User: Which surface of the target does this 68-residue minibinder cover? The target is thioredoxin from Agaricomycetes incertae sedis.

Target sequence: MDATPKVFEDIVLKGGRKPVIVDFYADWCQPCRMLSPTLEQYTEDKSITDGKEFDLVTVDIDKQQELAAQYQVKSLPTVIAFKNGKQIDSFVGAIAPGLVRKFLMSL

Starting binder: GKNKLNRPAWGILRVPAKDKDGKEIIVPVDTAKVETLDELAEKYSKKYGLDEKEFKETVLKEFPEFLQ

This is the structural model for those sequences.
């Protein structure tokens, strides 16, 4: 579930047309605990997203400090979407579930 | 006041700072717990033993989108 540098390379950077959602979080981050369950549910249950499918990769910034620095994660939560190995969109903060769905559907 | 925080979503800012010994630290600022930049600077500089003016300037520099 949590990314290592190898998992990030294999799943995110070498990914194809199916969007990969990367959730940068920390255990002490209270708004992260509000967002993460919604993100997990909406990326697992394609009925919520009209059949559109996603992969979810979670990155613990305390364990993956270099990865967090590479993507300039200055606030938590930070969510970055990748498609074909390229960052295509992102958001910060614990946004409402309707906005999470809108974000996913735009990918 | 004029320095009210602009925070469209709840988040934790990772603010770089130096403590009194010059050691570099990352200060986690919970945007839900302060209303203004002055309140943020006073609360977190006191909590982490920082120079309040320097800390406030760092927040202005690093997070301009949250201070409009």
């Amino acid at each position: 579930m949590d990314a290592t540098p190898k998992v990030f390379e294999d799943i995110v950077l070498k990914g194809g047309r199916k969007p990969v959602i990367v959730d940068f979080y920390a255990d002490w981050c209270q708004p992260c605990r509000m967002l993460s369950p919604t993100l997990e549910q909406y990326t697992e249950d394609k009925s919520i997203t009209d059949g559109k499918e996603f992969d979810l990769v979670t990155v613990d910034i305390d364990k993956q400090q270099e990865l967090a620095a590479q993507y300039q994660v200055k606030s938590l939560p930070t969510v970055i979407a990748f498609k074909n190995g390229k960052q295509i969109d992102s958001f910060v903060g614990a946004i409402a579930p309707g906005l999470v769905r809108k974000f996913l559907m735009s990918l | 006041g004029k320095n009210k925080l602009n925070r469209p979503a709840w988040g934790i800012l990772r603010v770089p700072a130096k403590d009194k010994d010059g050691k570099e630290i990352i200060v986690p600022v919970d945007t839900a717990k302060v209303e203004t930049l002055d309140e943020l600077a006073e609360k977190y500089s006191k909590k982490y033993g920082l120079d309040e003016k320097e800390f406030k300037e760092t927040v202005l520099k690093e997070f301009p989108e949250f201070l409009q």

Expert: It covers a largely nonpolar patch around the target's Trp28 and Pro31, along with the loops carrying Lys74 to Leu76 and Gly93 to Ile95. The binder's first strand makes backbone hydrogen bonds with target Lys74 and Leu76. Every structure and outcome here is a prediction, and none rests on measurement.

User: What does changing the binder's Arg14 to Phe do?

Expert: Computed binding goes up. On the first strand, arginine lies against target Ile61 and Lys74 and hydrogen-bonds to the Val73 backbone. Phenylalanine gives up that bond but adds target Trp28, Ser75 and Leu76, suggesting that a ring suits this nonpolar spot. This mutant becomes the best design so far.

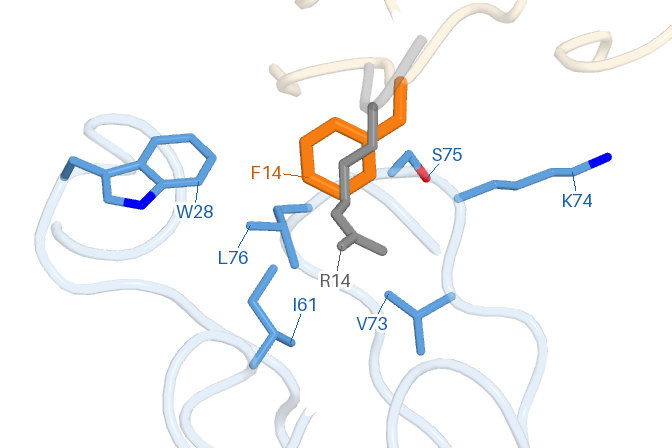
Arg14 (gray) to Phe (orange), with target Trp28, Ile61, Lys74 and Leu76 in blue. Each close-up shows one of several predicted models, with close polar atoms joined by dashes; the discussion ignores those that don't recur across predictions.

User: And Ile12 to Val?

Expert: It is predicted to bind worse. Both strand residues touch target Trp28 and Pro31 and pair with the Leu76 backbone, so the contacts leave the loss unexplained.

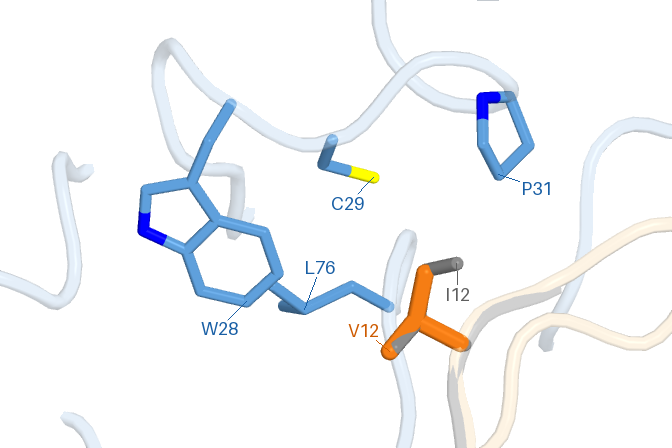
Ile12 to Val, beside target Trp28, Pro31 and Leu76.

User: What about Glu65 to Leu?

Expert: The edit is computed to be unfavorable. Either loop residue rests on target Val92, but the binder's Glu62 loses its backbone hydrogen bond to target Lys74, so the cost may be indirect.

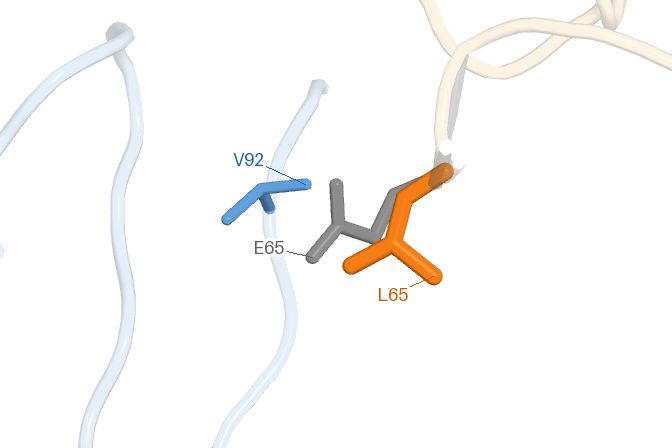
Glu65 to Leu, beside target Val92.

User: How does Ile12 to Leu fare?

Expert: Computed binding goes down. Leucine keeps isoleucine's contacts and adds target Cys29. As the two are equal in size, shape may matter more than the extra contact.

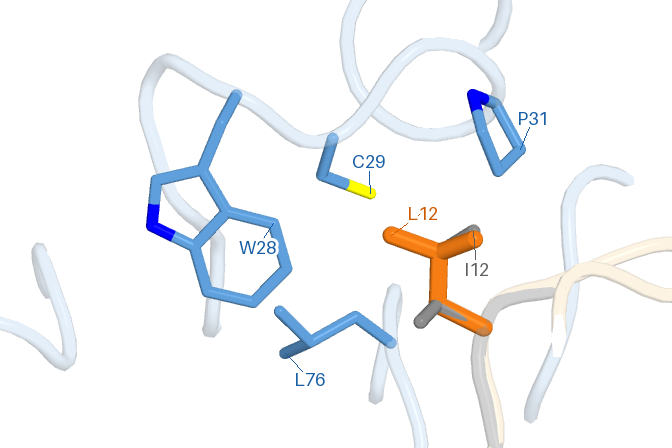
Ile12 to Leu, with target Trp28, Cys29 and Pro31.

User: What about Ala9 to Ile together with Ile12 to Thr?

Expert: That is a large predicted loss. In the loop, Ile9 settles on target Gly93 and Ile95, which alanine only grazes, while Thr12 keeps target Trp28 but loses Pro31. A small polar residue may suit that nonpolar surface poorly, though neither edit is isolated.

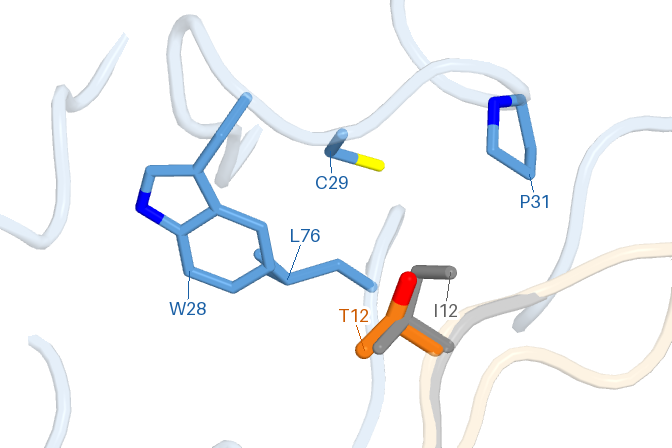
Ile12 to Thr, with target Trp28 and Pro31.

User: And Leu13 to Asp?

Expert: This mutant is predicted to bind worse. Leucine, on the first strand, only brushes target Lys74 and Ser75, whereas aspartate hydrogen-bonds to Ser75. Losses elsewhere may outweigh that: the salt bridge from binder Glu62 to target Lys74 goes, as do the contacts of binder Glu65 and Phe66 with target Val92 and Ser75, respectively.

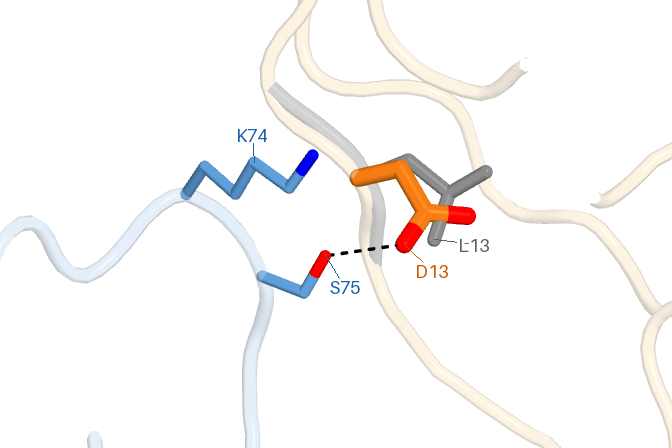
Leu13 to Asp, near target Lys74 and Ser75.

User: What happens with Phe14 to Glu?

Expert: Computed binding goes down sharply. Glutamate holds on to target Lys74 but loses Trp28, Ile61, Ser75 and Leu76. A charged side chain probably cannot replace the ring's nonpolar packing.

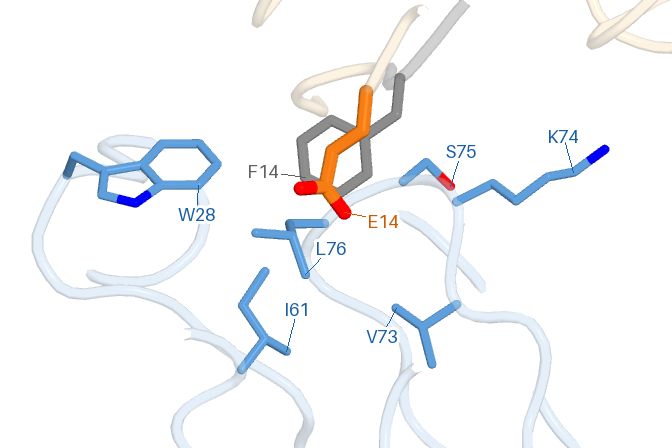
Phe14 to Glu, among target Trp28, Ile61, Lys74 and Leu76.

User: And Trp10 to Leu with Phe66 to Ala?

Expert: The pair is computed to be strongly unfavorable. Leu10 keeps the backbone bond to target Ala94 but loses tryptophan's contacts with Gln30, Pro31 and Met34. Ala66 no longer reaches target Ser75, Val92 or Gly93. Both loop rings plausibly matter, but their shares cannot be separated.

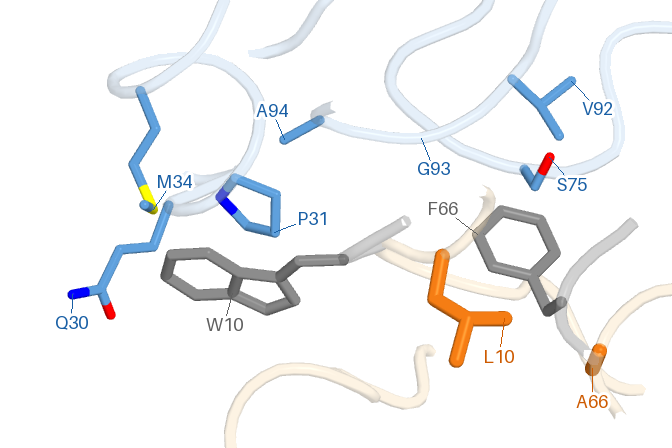
Trp10 to Leu and Phe66 to Ala, with target Pro31, Met34, Ser75 and Val92.

User: What does Leu13 to Gln do?

Expert: It brings a large predicted loss. Glutamine, like leucine, hardly meets the target, yet binder Glu62, Glu65 and Phe66 lose the same contacts as with aspartate. Leucine may help hold that part of the binder in place.

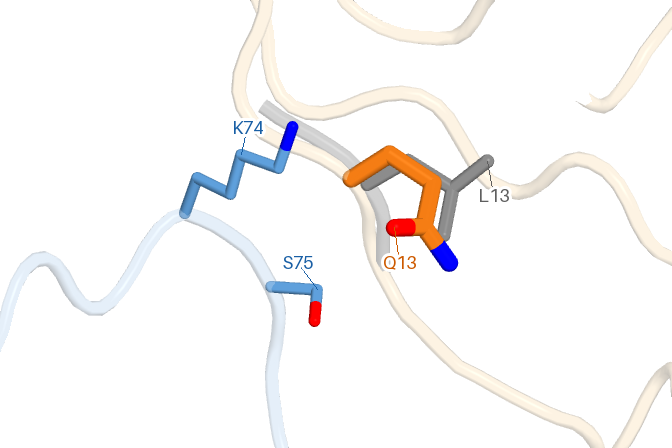
Leu13 to Gln, near target Lys74 and Ser75.

User: How about Ala9 to Pro with Phe63 to Tyr?

Expert: Together they give a large predicted gain. Pro9 sits against target Gly93 and Ile95, where alanine makes only glancing contact, and binder Pro8 now meets Ile95 too. In its own loop, Tyr63 keeps the ring's contacts with target Lys74 and Ser75 and adds a hydrogen bond to the Lys74 backbone. A stiffer loop, the new bond or both could be responsible. Both edits join Phe14 in the best design so far.

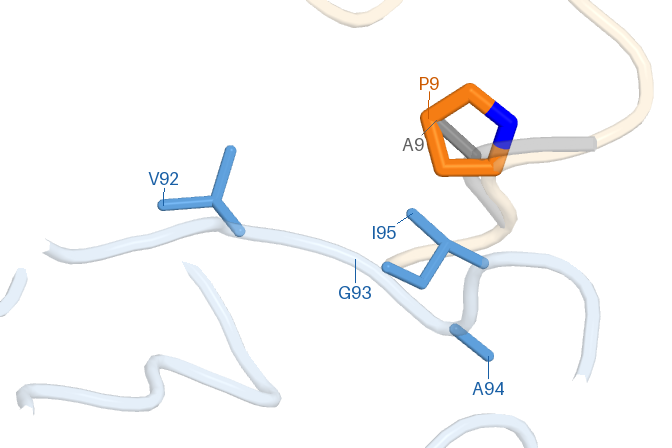
Ala9 to Pro, beside target Gly93 and Ile95.

User: And Asp30 to Glu?

Expert: It is predicted to bind far worse, and the complex cannot be modelled reliably. Asp30, on the binder's second strand, has no lasting contact with the target, so the cause is unclear.

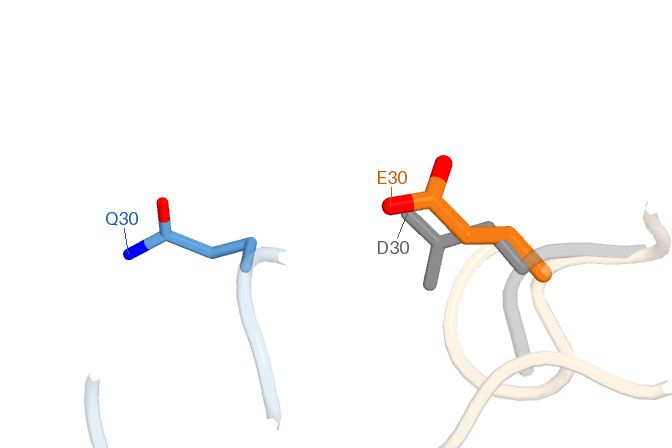
Binder Asp30 to Glu, with target Gln30.

User: What if Pro9 to Arg accompanies Asp30 to Glu?

Expert: Computed binding goes down steeply. Arg9 retains target Gly93 and Ile95 and hydrogen-bonds to the Val92 backbone, but binder Pro8 leaves Ile95. Glu30 just skims target Gln30 and Pro31. Since the Glu30 edit fares badly alone, the loss cannot be pinned on arginine.

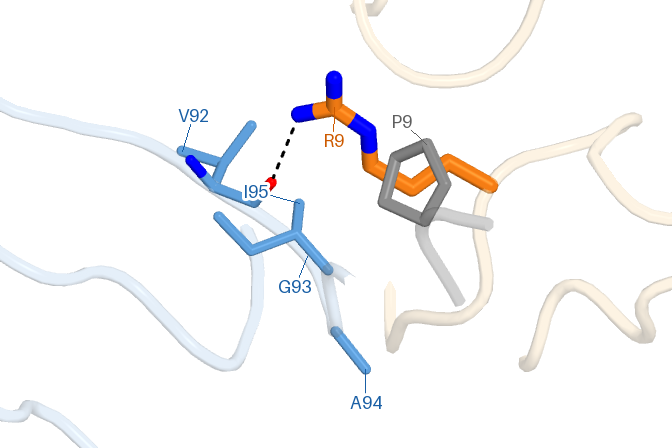
Pro9 to Arg, with target Val92, Gly93 and Ile95.

User: How does Ile12 to Val fare on the best design so far?

Expert: Here it is a large predicted loss. Isoleucine touches target Trp28, Cys29 and Pro31, but the mutant's placement is too uncertain to compare contacts. The direction agrees with the earlier valine mutant.

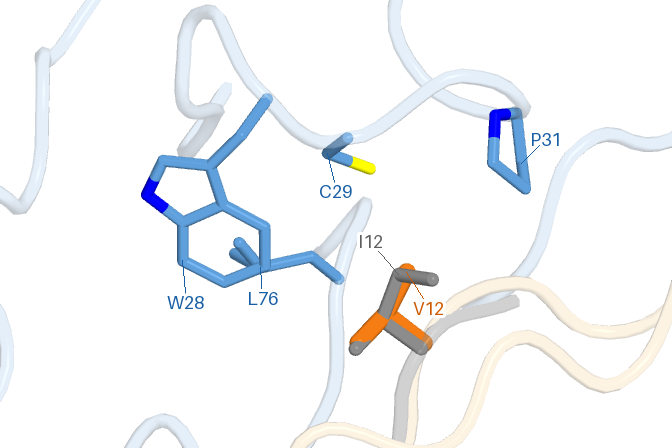
Ile12 to Val, with target Trp28, Cys29 and Pro31.

User: What about Gly11 to Leu?

Expert: That is computed to be highly unfavorable. The loop glycine lightly touches target Pro31 and Leu76, while leucine reaches Val92 and Gly93. Despite other new contacts, binder Pro8 and Glu65 lose their packing and Glu62 its salt bridge. A bulky side chain here may displace its neighbors.

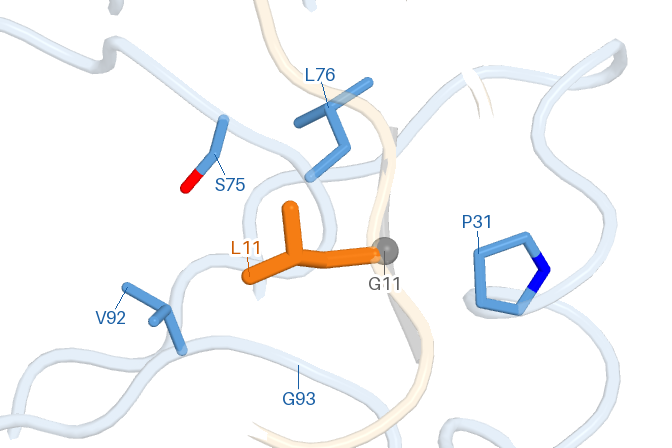
Gly11 to Leu, among target Pro31, Leu76, Val92 and Gly93.

User: And Pro8 to Glu?

Expert: This mutant is predicted to bind better. Glutamate keeps the loop's contact with target Ile95 and adds Ala96, also hydrogen-bonding to its backbone. Longer reach and a polar tip probably help. Glu8 is carried into the best design so far.

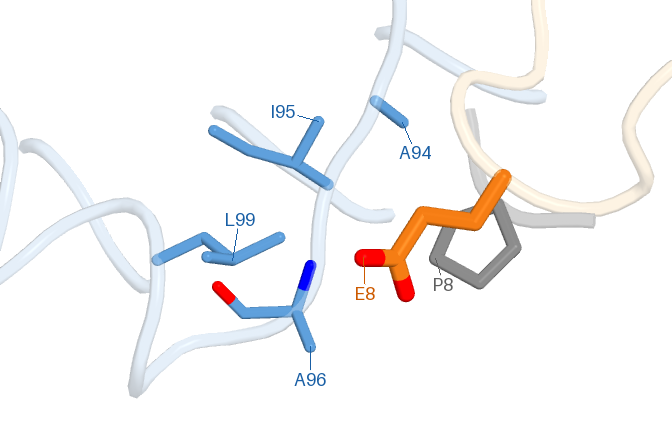
Pro8 to Glu, beside target Ile95 and Ala96.

User: What does Ile12 to Tyr do?

Expert: Computed binding goes down. Tyrosine keeps target Trp28, Pro31 and the Leu76 backbone bond, and adds Cys29. As with leucine, the added contact brings no benefit, suggesting that isoleucine's shape fits better.

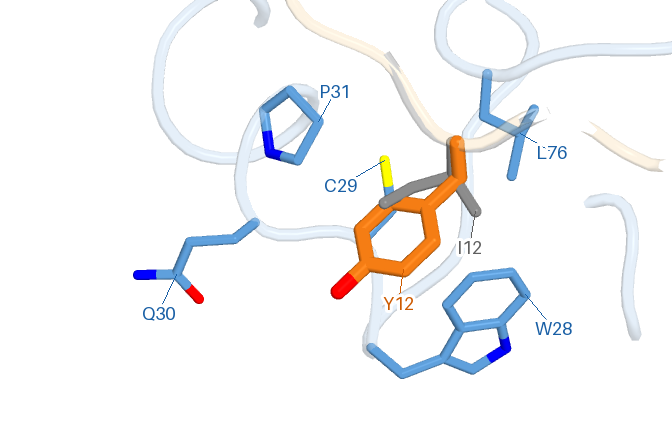
Ile12 to Tyr, with target Trp28, Cys29 and Pro31.

User: How about Leu13 to Glu with Glu65 to Ala?

Expert: The result is a large predicted loss. Position 13 stays at the fringe of the interface, Ala65 loses target Val92, and binder Glu8 lets go of target Ile95 and Ala96. This fits the other polar replacements of Leu13, though either edit could contribute.

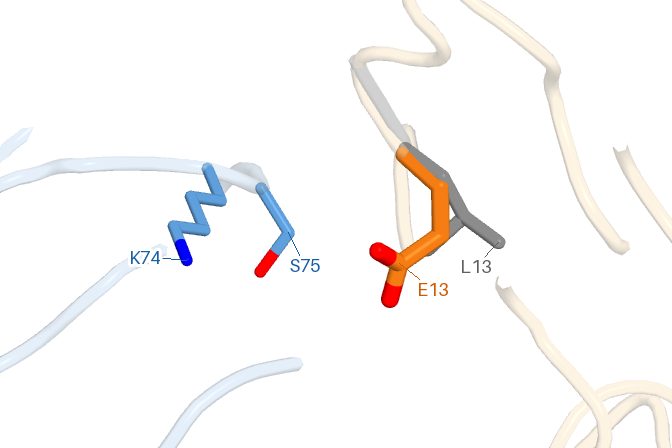
Leu13 to Glu, near target Lys74 and Ser75.

User: And Phe14 to Ala with Phe66 to Tyr?

Expert: The mutant is predicted to bind far worse, with no dependable model of the complex. Alanine presumably forfeits the ring's packing around target Trp28 and Leu76, while tyrosine adds a hydroxyl where Phe66 meets target Ser75, Val92 and Gly93. Neither can be blamed alone.

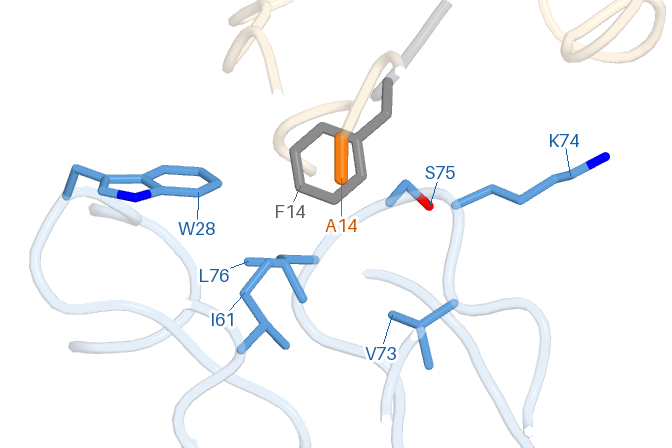
Phe14 to Ala, among target Trp28, Ile61, Lys74 and Leu76.

User: Which design is best overall?

Expert: The one combining Pro8 to Glu, Ala9 to Pro, Arg14 to Phe and Phe63 to Tyr. It is predicted to bind far better than the start, and its interface is modelled with confidence.

Final binder: GKNKLNREPWGILFVPAKDKDGKEIIVPVDTAKVETLDELAEKYSKKYGLDEKEFKETVLKEYPEFLQ

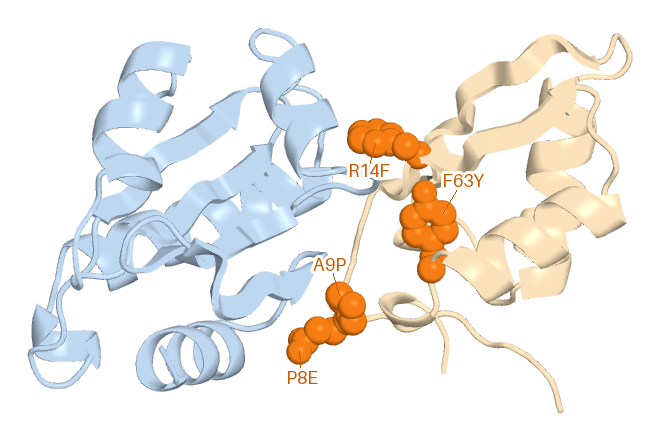
The final complex, with the target pale blue, the binder pale orange and the changed side chains as orange spheres.

User: So what does this target want from a binder?

Expert: The predictions favor a strand paired with the backbone of target Lys74 and Leu76, with nonpolar side chains covering the adjoining patch. Binder Phe14 lies against target Trp28, Ile61 and Leu76, and binder Ile12 against target Trp28 and Pro31. They also favor keeping the binder's aromatic Trp10 and Phe66, though these are only changed in double mutants.

Around that core, they favor polar groups that reach the target's backbone: Glu8 to target Ala96 and Tyr63 to target Lys74, the latter judged only alongside Pro9. Binder Glu62 supplies a salt bridge to target Lys74, and binder Glu65 rests on target Val92.

They disfavor charge at binder position 14, valine, leucine or tyrosine at 12, polar residues at 13, bulk at 11, leucine at 65 and glutamate at 30. They also argue against gaining a new contact at the expense of existing ones.